# Sequence changes in a minibinder against a DUF3870 domain-containing protein

The target is a DUF3870 domain-containing protein from *Staphylococcus felis*.

Target sequence: MRQEDQVYLIVVGFAHLPKGTPLYEVHKYIASVLKVNTNNHTIVDASFNYLLPLTNEFITTLIKNYKVTDGLEPISKIIEKHYVATEQKALIQSLNACFERYYEHCKKHKITFNH

Starting binder sequence: SESPEEIVDEVVDMFADRGGDNKAVIEMIEAMIARLSKAGNSEEVKNLLEILRAILKIVKSQQ

All structures and binding effects described here are computed, not measured.

## F15R and E50A

The first variant changes the binder by F15R and E50A, and ranks far worse than the starting sequence. Originally, F15 in helix 1 lies against target Y8, L9 and I10, while E50 in helix 3 hydrogen-bonds to target H27. The variant has no reliable modelled placement. Putting a charge on a hydrophobic patch and removing a hydrogen bond could both contribute.

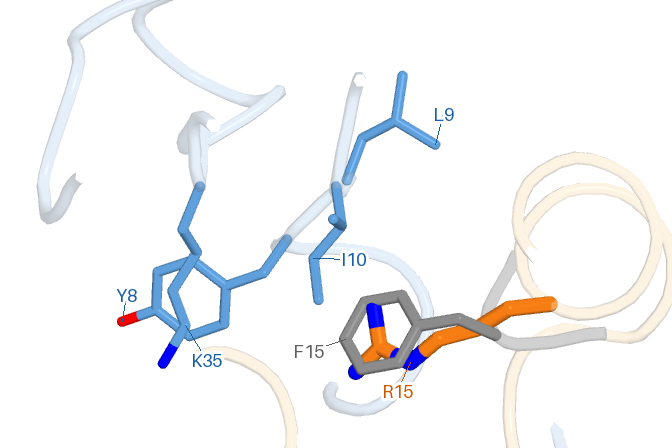
F15R near target Y8, L9, I10 and K35, with the old side chain gray, the new one orange and target residues blue. Here and below, any dashes link polar atoms that lie close in one sampled model; the text goes by what most predictions agree on, which may be fewer bonds.

## I58V

I58V, in helix 3, comes out ahead in the prediction and enters the parent sequence, the best design so far. Valine retains the packing against target I10, V33 and D45 to S47, and trades packing against target K35 for a backbone hydrogen bond. Binder A54 now meets target S47, while binder Q63 loses its backbone hydrogen bond to target Y8. The helix may seat differently against the target strands.

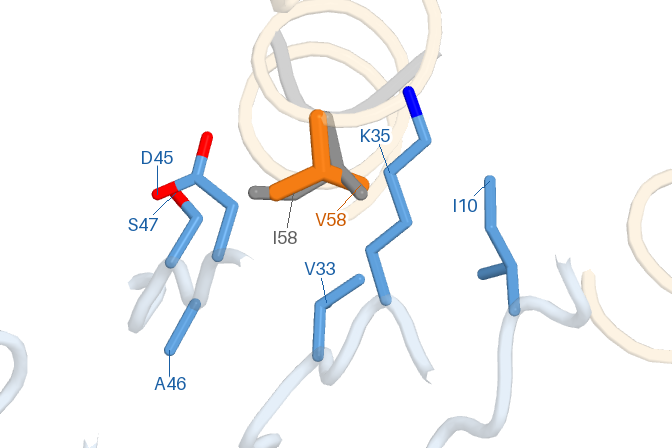
I58V beside target I10, V33, K35 and D45 to S47.

## V12A and M28L

With V12A and M28L, the binder ranks far worse than the parent sequence. Binder V12 in helix 1 normally rests on target I10, whereas M28 in helix 2 has no consistent target contact. The variant's position is uncertain. Alanine may be too short to cover I10, though M28L could also disturb the fold.

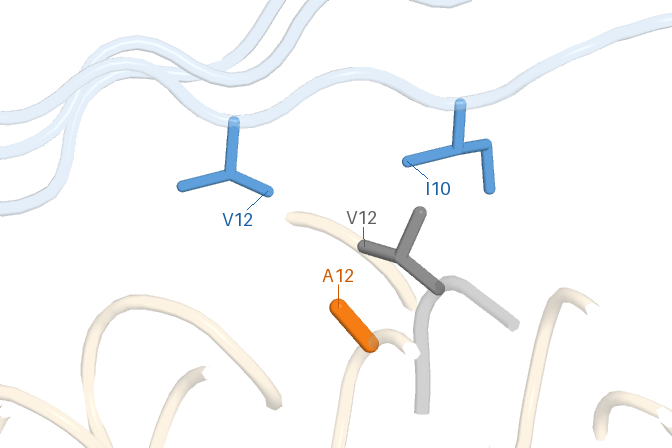
V12A overlaid on the earlier pose, with target I10 and V12.

## L36V and Q63N

L36V with Q63N ranks better, and both changes are carried forward. At the binder's C-terminus, Q63 contacts target V44; N63 keeps this, adds packing against target Y8 and K35, and hydrogen-bonds to K35. Position 36 in helix 2 stays off the interface. The shorter amide may fit better beside the lysine, but neither change is tested alone.

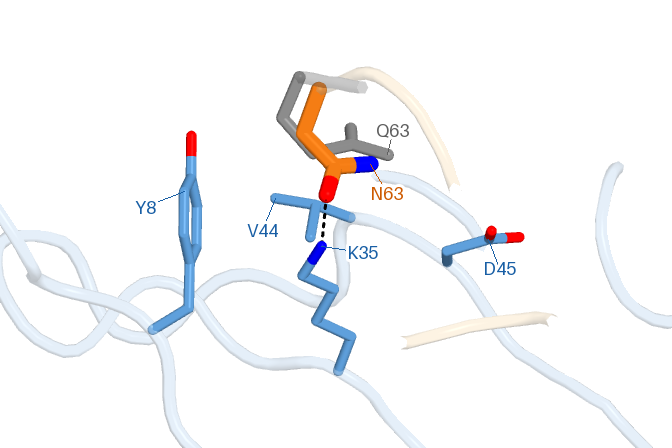
Q63N with target Y8, K35, V44 and D45.

## V12A and E43K

Pairing V12A with E43K leaves the variant far behind in the prediction. Alanine again trims the side chain that meets target I10, while lysine reverses the charge of a helix 3 residue that only grazes target V26. No dependable complex emerges, so the new contacts are unknown.

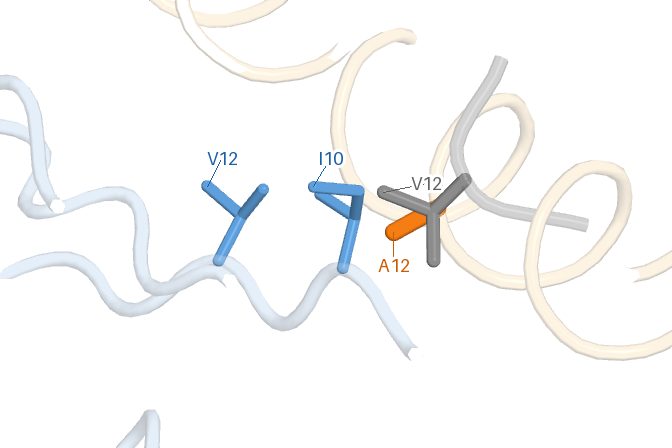
Binder V12A beside target I10 and V12.

## E50S

On its own, E50S ranks worse. Glutamate lies against target H27 and hydrogen-bonds to it, whereas serine bonds to target N49. Binder N47 also loses its contact with H27 and its hydrogen bond to the backbone of target Y29. The new bond apparently does not make up for this weakened polar network.

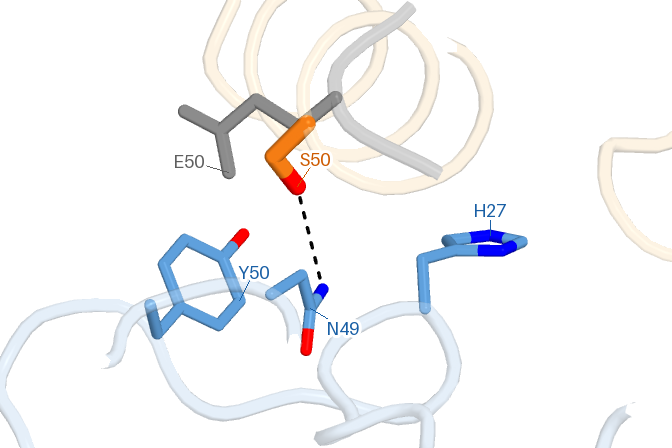
E50S with target H27, N49 and Y50.

## I51M and I55L

The helix 3 changes I51M and I55L come out far behind in the prediction. In the parent sequence, I51 contacts target Y29, A31 and N49, and I55 contacts target V12 and V33. The variant cannot be placed with confidence. Both replacements are hydrophobic, which suggests that side-chain shape matters at one or both positions.

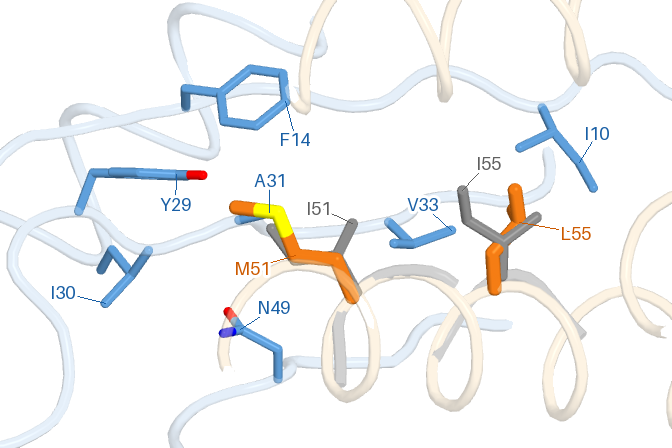
I51M and I55L overlaid on the earlier pose, near target I10, F14, Y29, A31, V33 and N49.

## V12A and K57P

The variant carrying V12A and K57P ranks far worse. Its bound arrangement is unresolved. Binder K57 only brushes target S47 and N56, but proline could distort helix 3. Every variant with V12A falls far behind, which implicates lost packing against target I10, although the change is never isolated.

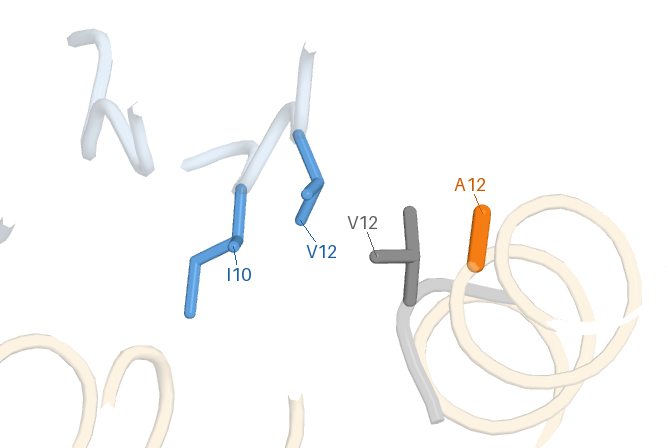
Target I10 and V12 around the binder's V12A change.

## E5V and E50S

E5V together with E50S ranks worse than the parent sequence. Valine in helix 1 preserves the contact that E5 makes with target F14, and serine again exchanges target H27 for N49. Binder A54 shifts from target S47 to N49, and binder P4 and I51 lose target Y29. E50S alone also ranks worse, so valine shows no clear effect of its own.

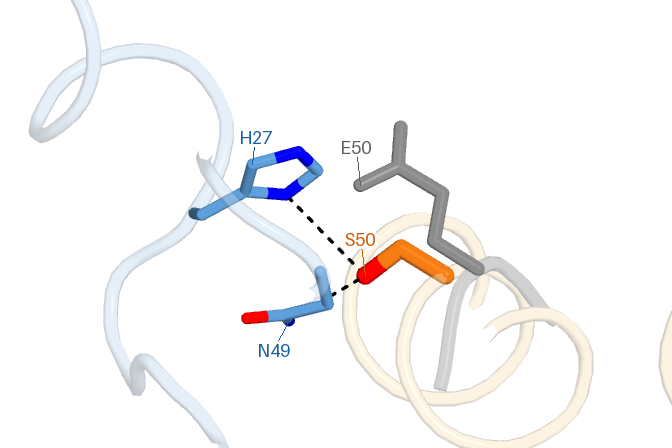
E50S beside target H27 and N49.

## G19I

G19I puts the binder far behind in the prediction. G19, in the loop after helix 1, forms a backbone hydrogen bond to target Q6, and the isoleucine variant has no well-defined position. The loop may need a backbone conformation that glycine adopts easily, or may lack room for a branched side chain.

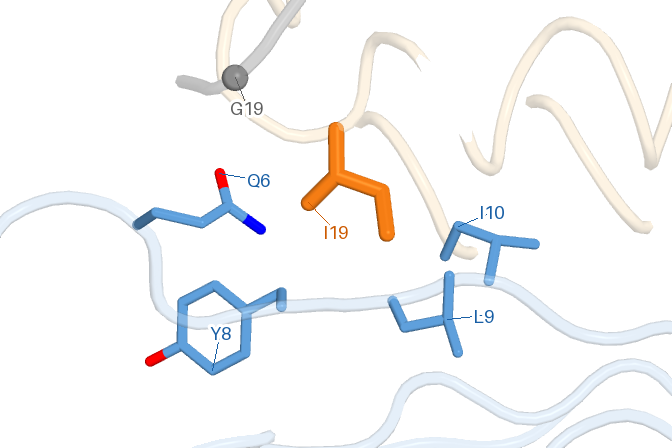
G19I near target Q6, Y8, L9 and I10.

## A16S and E43R

Combining A16S and E43R gives a variant that ranks worse. Position 16 in helix 1 stays marginal, skimming target L9 and now H105. R43 goes well beyond the faint contact of E43 with target V26, hydrogen-bonding to the backbone of target Y24 and E25 and lying against E25, V26 and K28. Repulsion from the positive K28, or serine's lower helix propensity, may outweigh these gains.

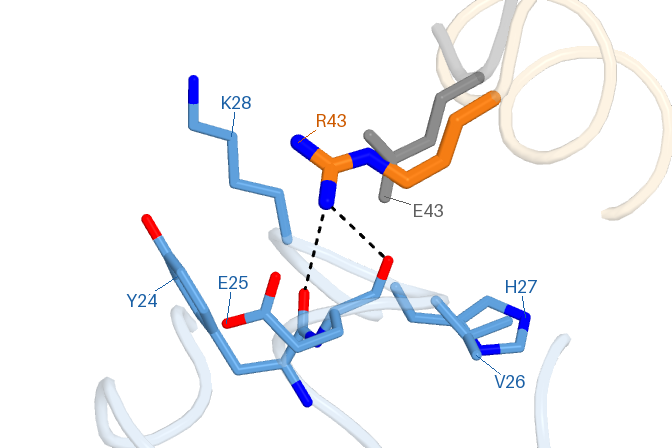
E43R alongside target Y24 to K28.

## I51M and V58I

I51M with V58I ranks far worse. The changes alter side chains facing target Y29, A31 and N49 and the patch around target V33, respectively, and no trustworthy complex results. The starting sequence tolerates I58, and both I51M variants fare badly, so methionine is the likelier cause.

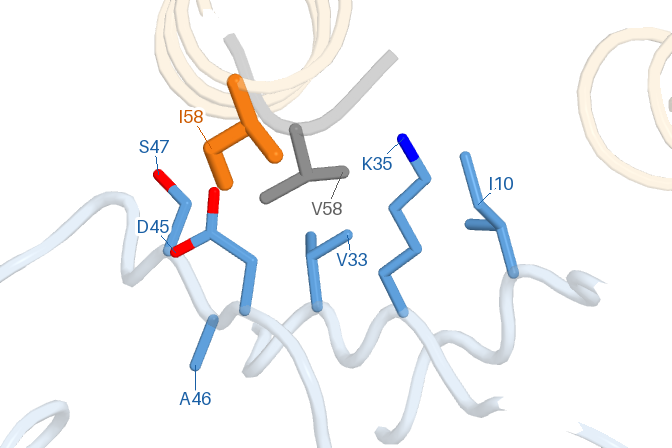
V58I overlaid on the earlier pose, with target I10, V33, K35 and D45 to S47.

## E43T and K57V

E43T and K57V together come out behind in the prediction. Both turn glancing contacts into packing, T43 with target V26 and V57 with target S47, but binder P4 loses target Y29. The contacts do not clearly explain the result; these β-branched residues may be unfavorable in helix 3.

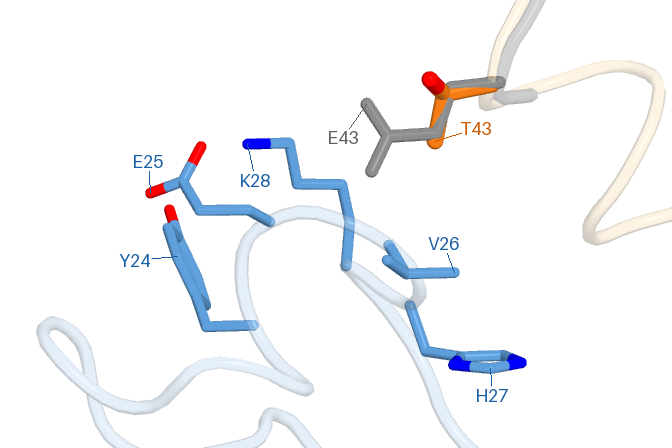
E43T alongside target Y24 to K28.

## F15Y and V58F

The F15Y and V58F variant ranks better and becomes the parent sequence. F58 keeps valine's contacts and adds packing against target K35. Y15 stays on target L9 and I10 but leaves Y8. Binder R18 gains hydrogen bonds to the backbone of target D5 and Y8, and binder N63 gains a backbone hydrogen bond to K35.

Meanwhile, binder E50 loses its hydrogen bond to target H27, and binder I51 and A54 lose target Y29 and S47, respectively. The rings may favor closer engagement around target I10 and K35, though their contributions cannot be separated.

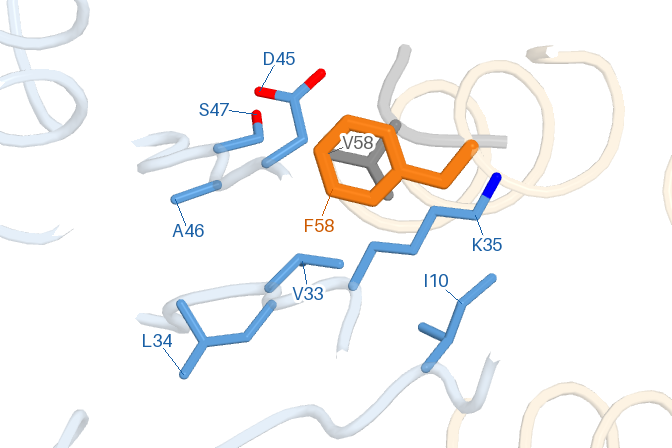
V58F with target I10, V33 to K35 and D45 to S47.

## E5F and G20L

Introducing E5F and G20L leaves the binder far behind in the prediction. E5 contacts target F14, while loop residue G20 has no persistent partner on the target. The variant is not reliably positioned. A ring may crowd F14, or leucine may strain the loop.

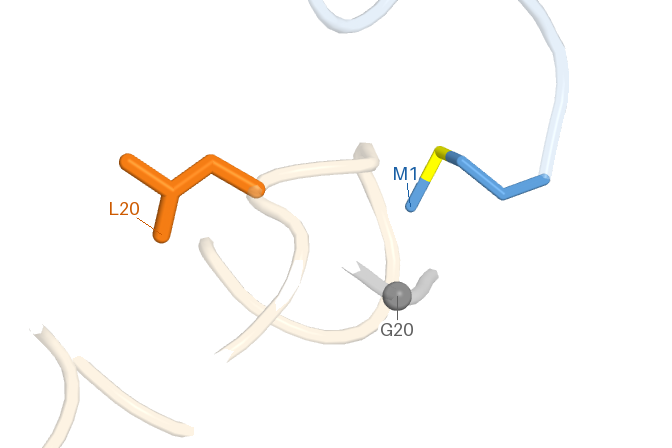
G20L overlaid on the earlier pose, with target M1.

## F58Y and S61T

F58Y with S61T ranks far worse. In the parent sequence, F58 covers the patch around target I10 and V33, and S61 in the C-terminal tail hydrogen-bonds to target K35. The variant's contacts cannot be assigned. Tyrosine may bury an unpaired hydroxyl, or threonine's methyl group may disrupt the bonds to K35.

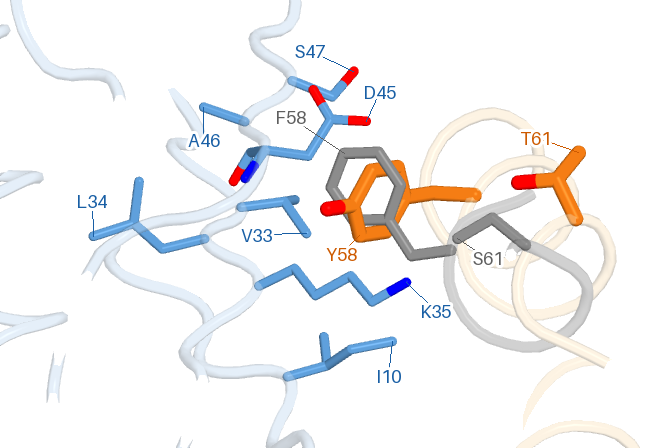
F58Y and S61T near target I10, V33 to K35 and D45 to S47.

## E50N

E50N comes out about level in the prediction and is not retained. E50 now only grazes target H27 and N49, and asparagine makes no lasting contact. Binder N47 gains a hydrogen bond to target Y29 and binder I51 regains packing there, while binder V12 loses target I10. Unlike E50S, this change removes no hydrogen bond to H27, which may explain why it is tolerated.

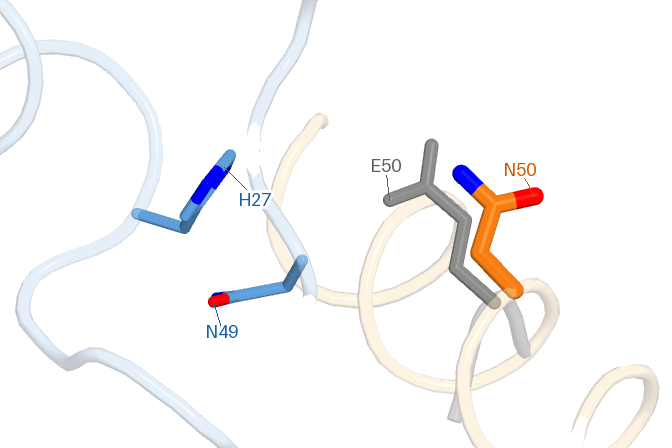
E50N beside target H27 and N49.

## Final sequence: F15Y, L36V, I58F and Q63N

The best design is the one produced by F15Y and V58F, which also carries L36V and Q63N. It ranks far better than the starting sequence, and its interface is predicted with confidence.

Final sequence: SESPEEIVDEVVDMYADRGGDNKAVIEMIEAMIARVSKAGNSEEVKNLLEILRAILKFVKSQN

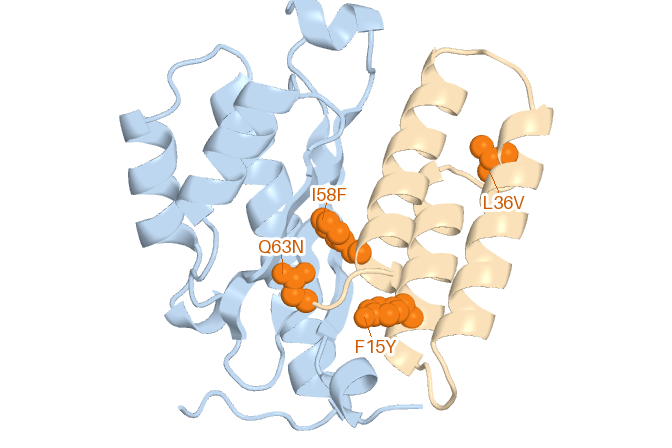
The final complex, with the target pale blue, the binder pale orange and the F15Y, L36V, I58F and Q63N side chains as orange spheres.

## What the predictions favor

The predictions favor a hydrophobic face on binder helices 1 and 3 covering target I10, V12, F14, A31 and V33. On the binder, this means valines at 8 and 12, an aromatic ring at 15, and isoleucines at 51 and 55. Position 58 suits a nonpolar residue, with no simple size rule: valine ranks above isoleucine, and phenylalanine, alongside Y15, ranks higher still.

Polar contacts surround this face. Binder D9 forms a salt bridge with target R101, binder R18 and N47 hydrogen-bond to the target backbone, and binder S61 and N63 engage target K35. Binder E50 appears to matter mainly when it reaches target H27.

The predictions argue against isoleucine at G19 and, less directly, against shrinking V12, charging position 15, placing methionine at 51 or combining Y58 with T61. Variants that add peripheral contacts through binder positions 43 and 57 rank worse, so extra contacts alone do not ensure stronger predicted binding.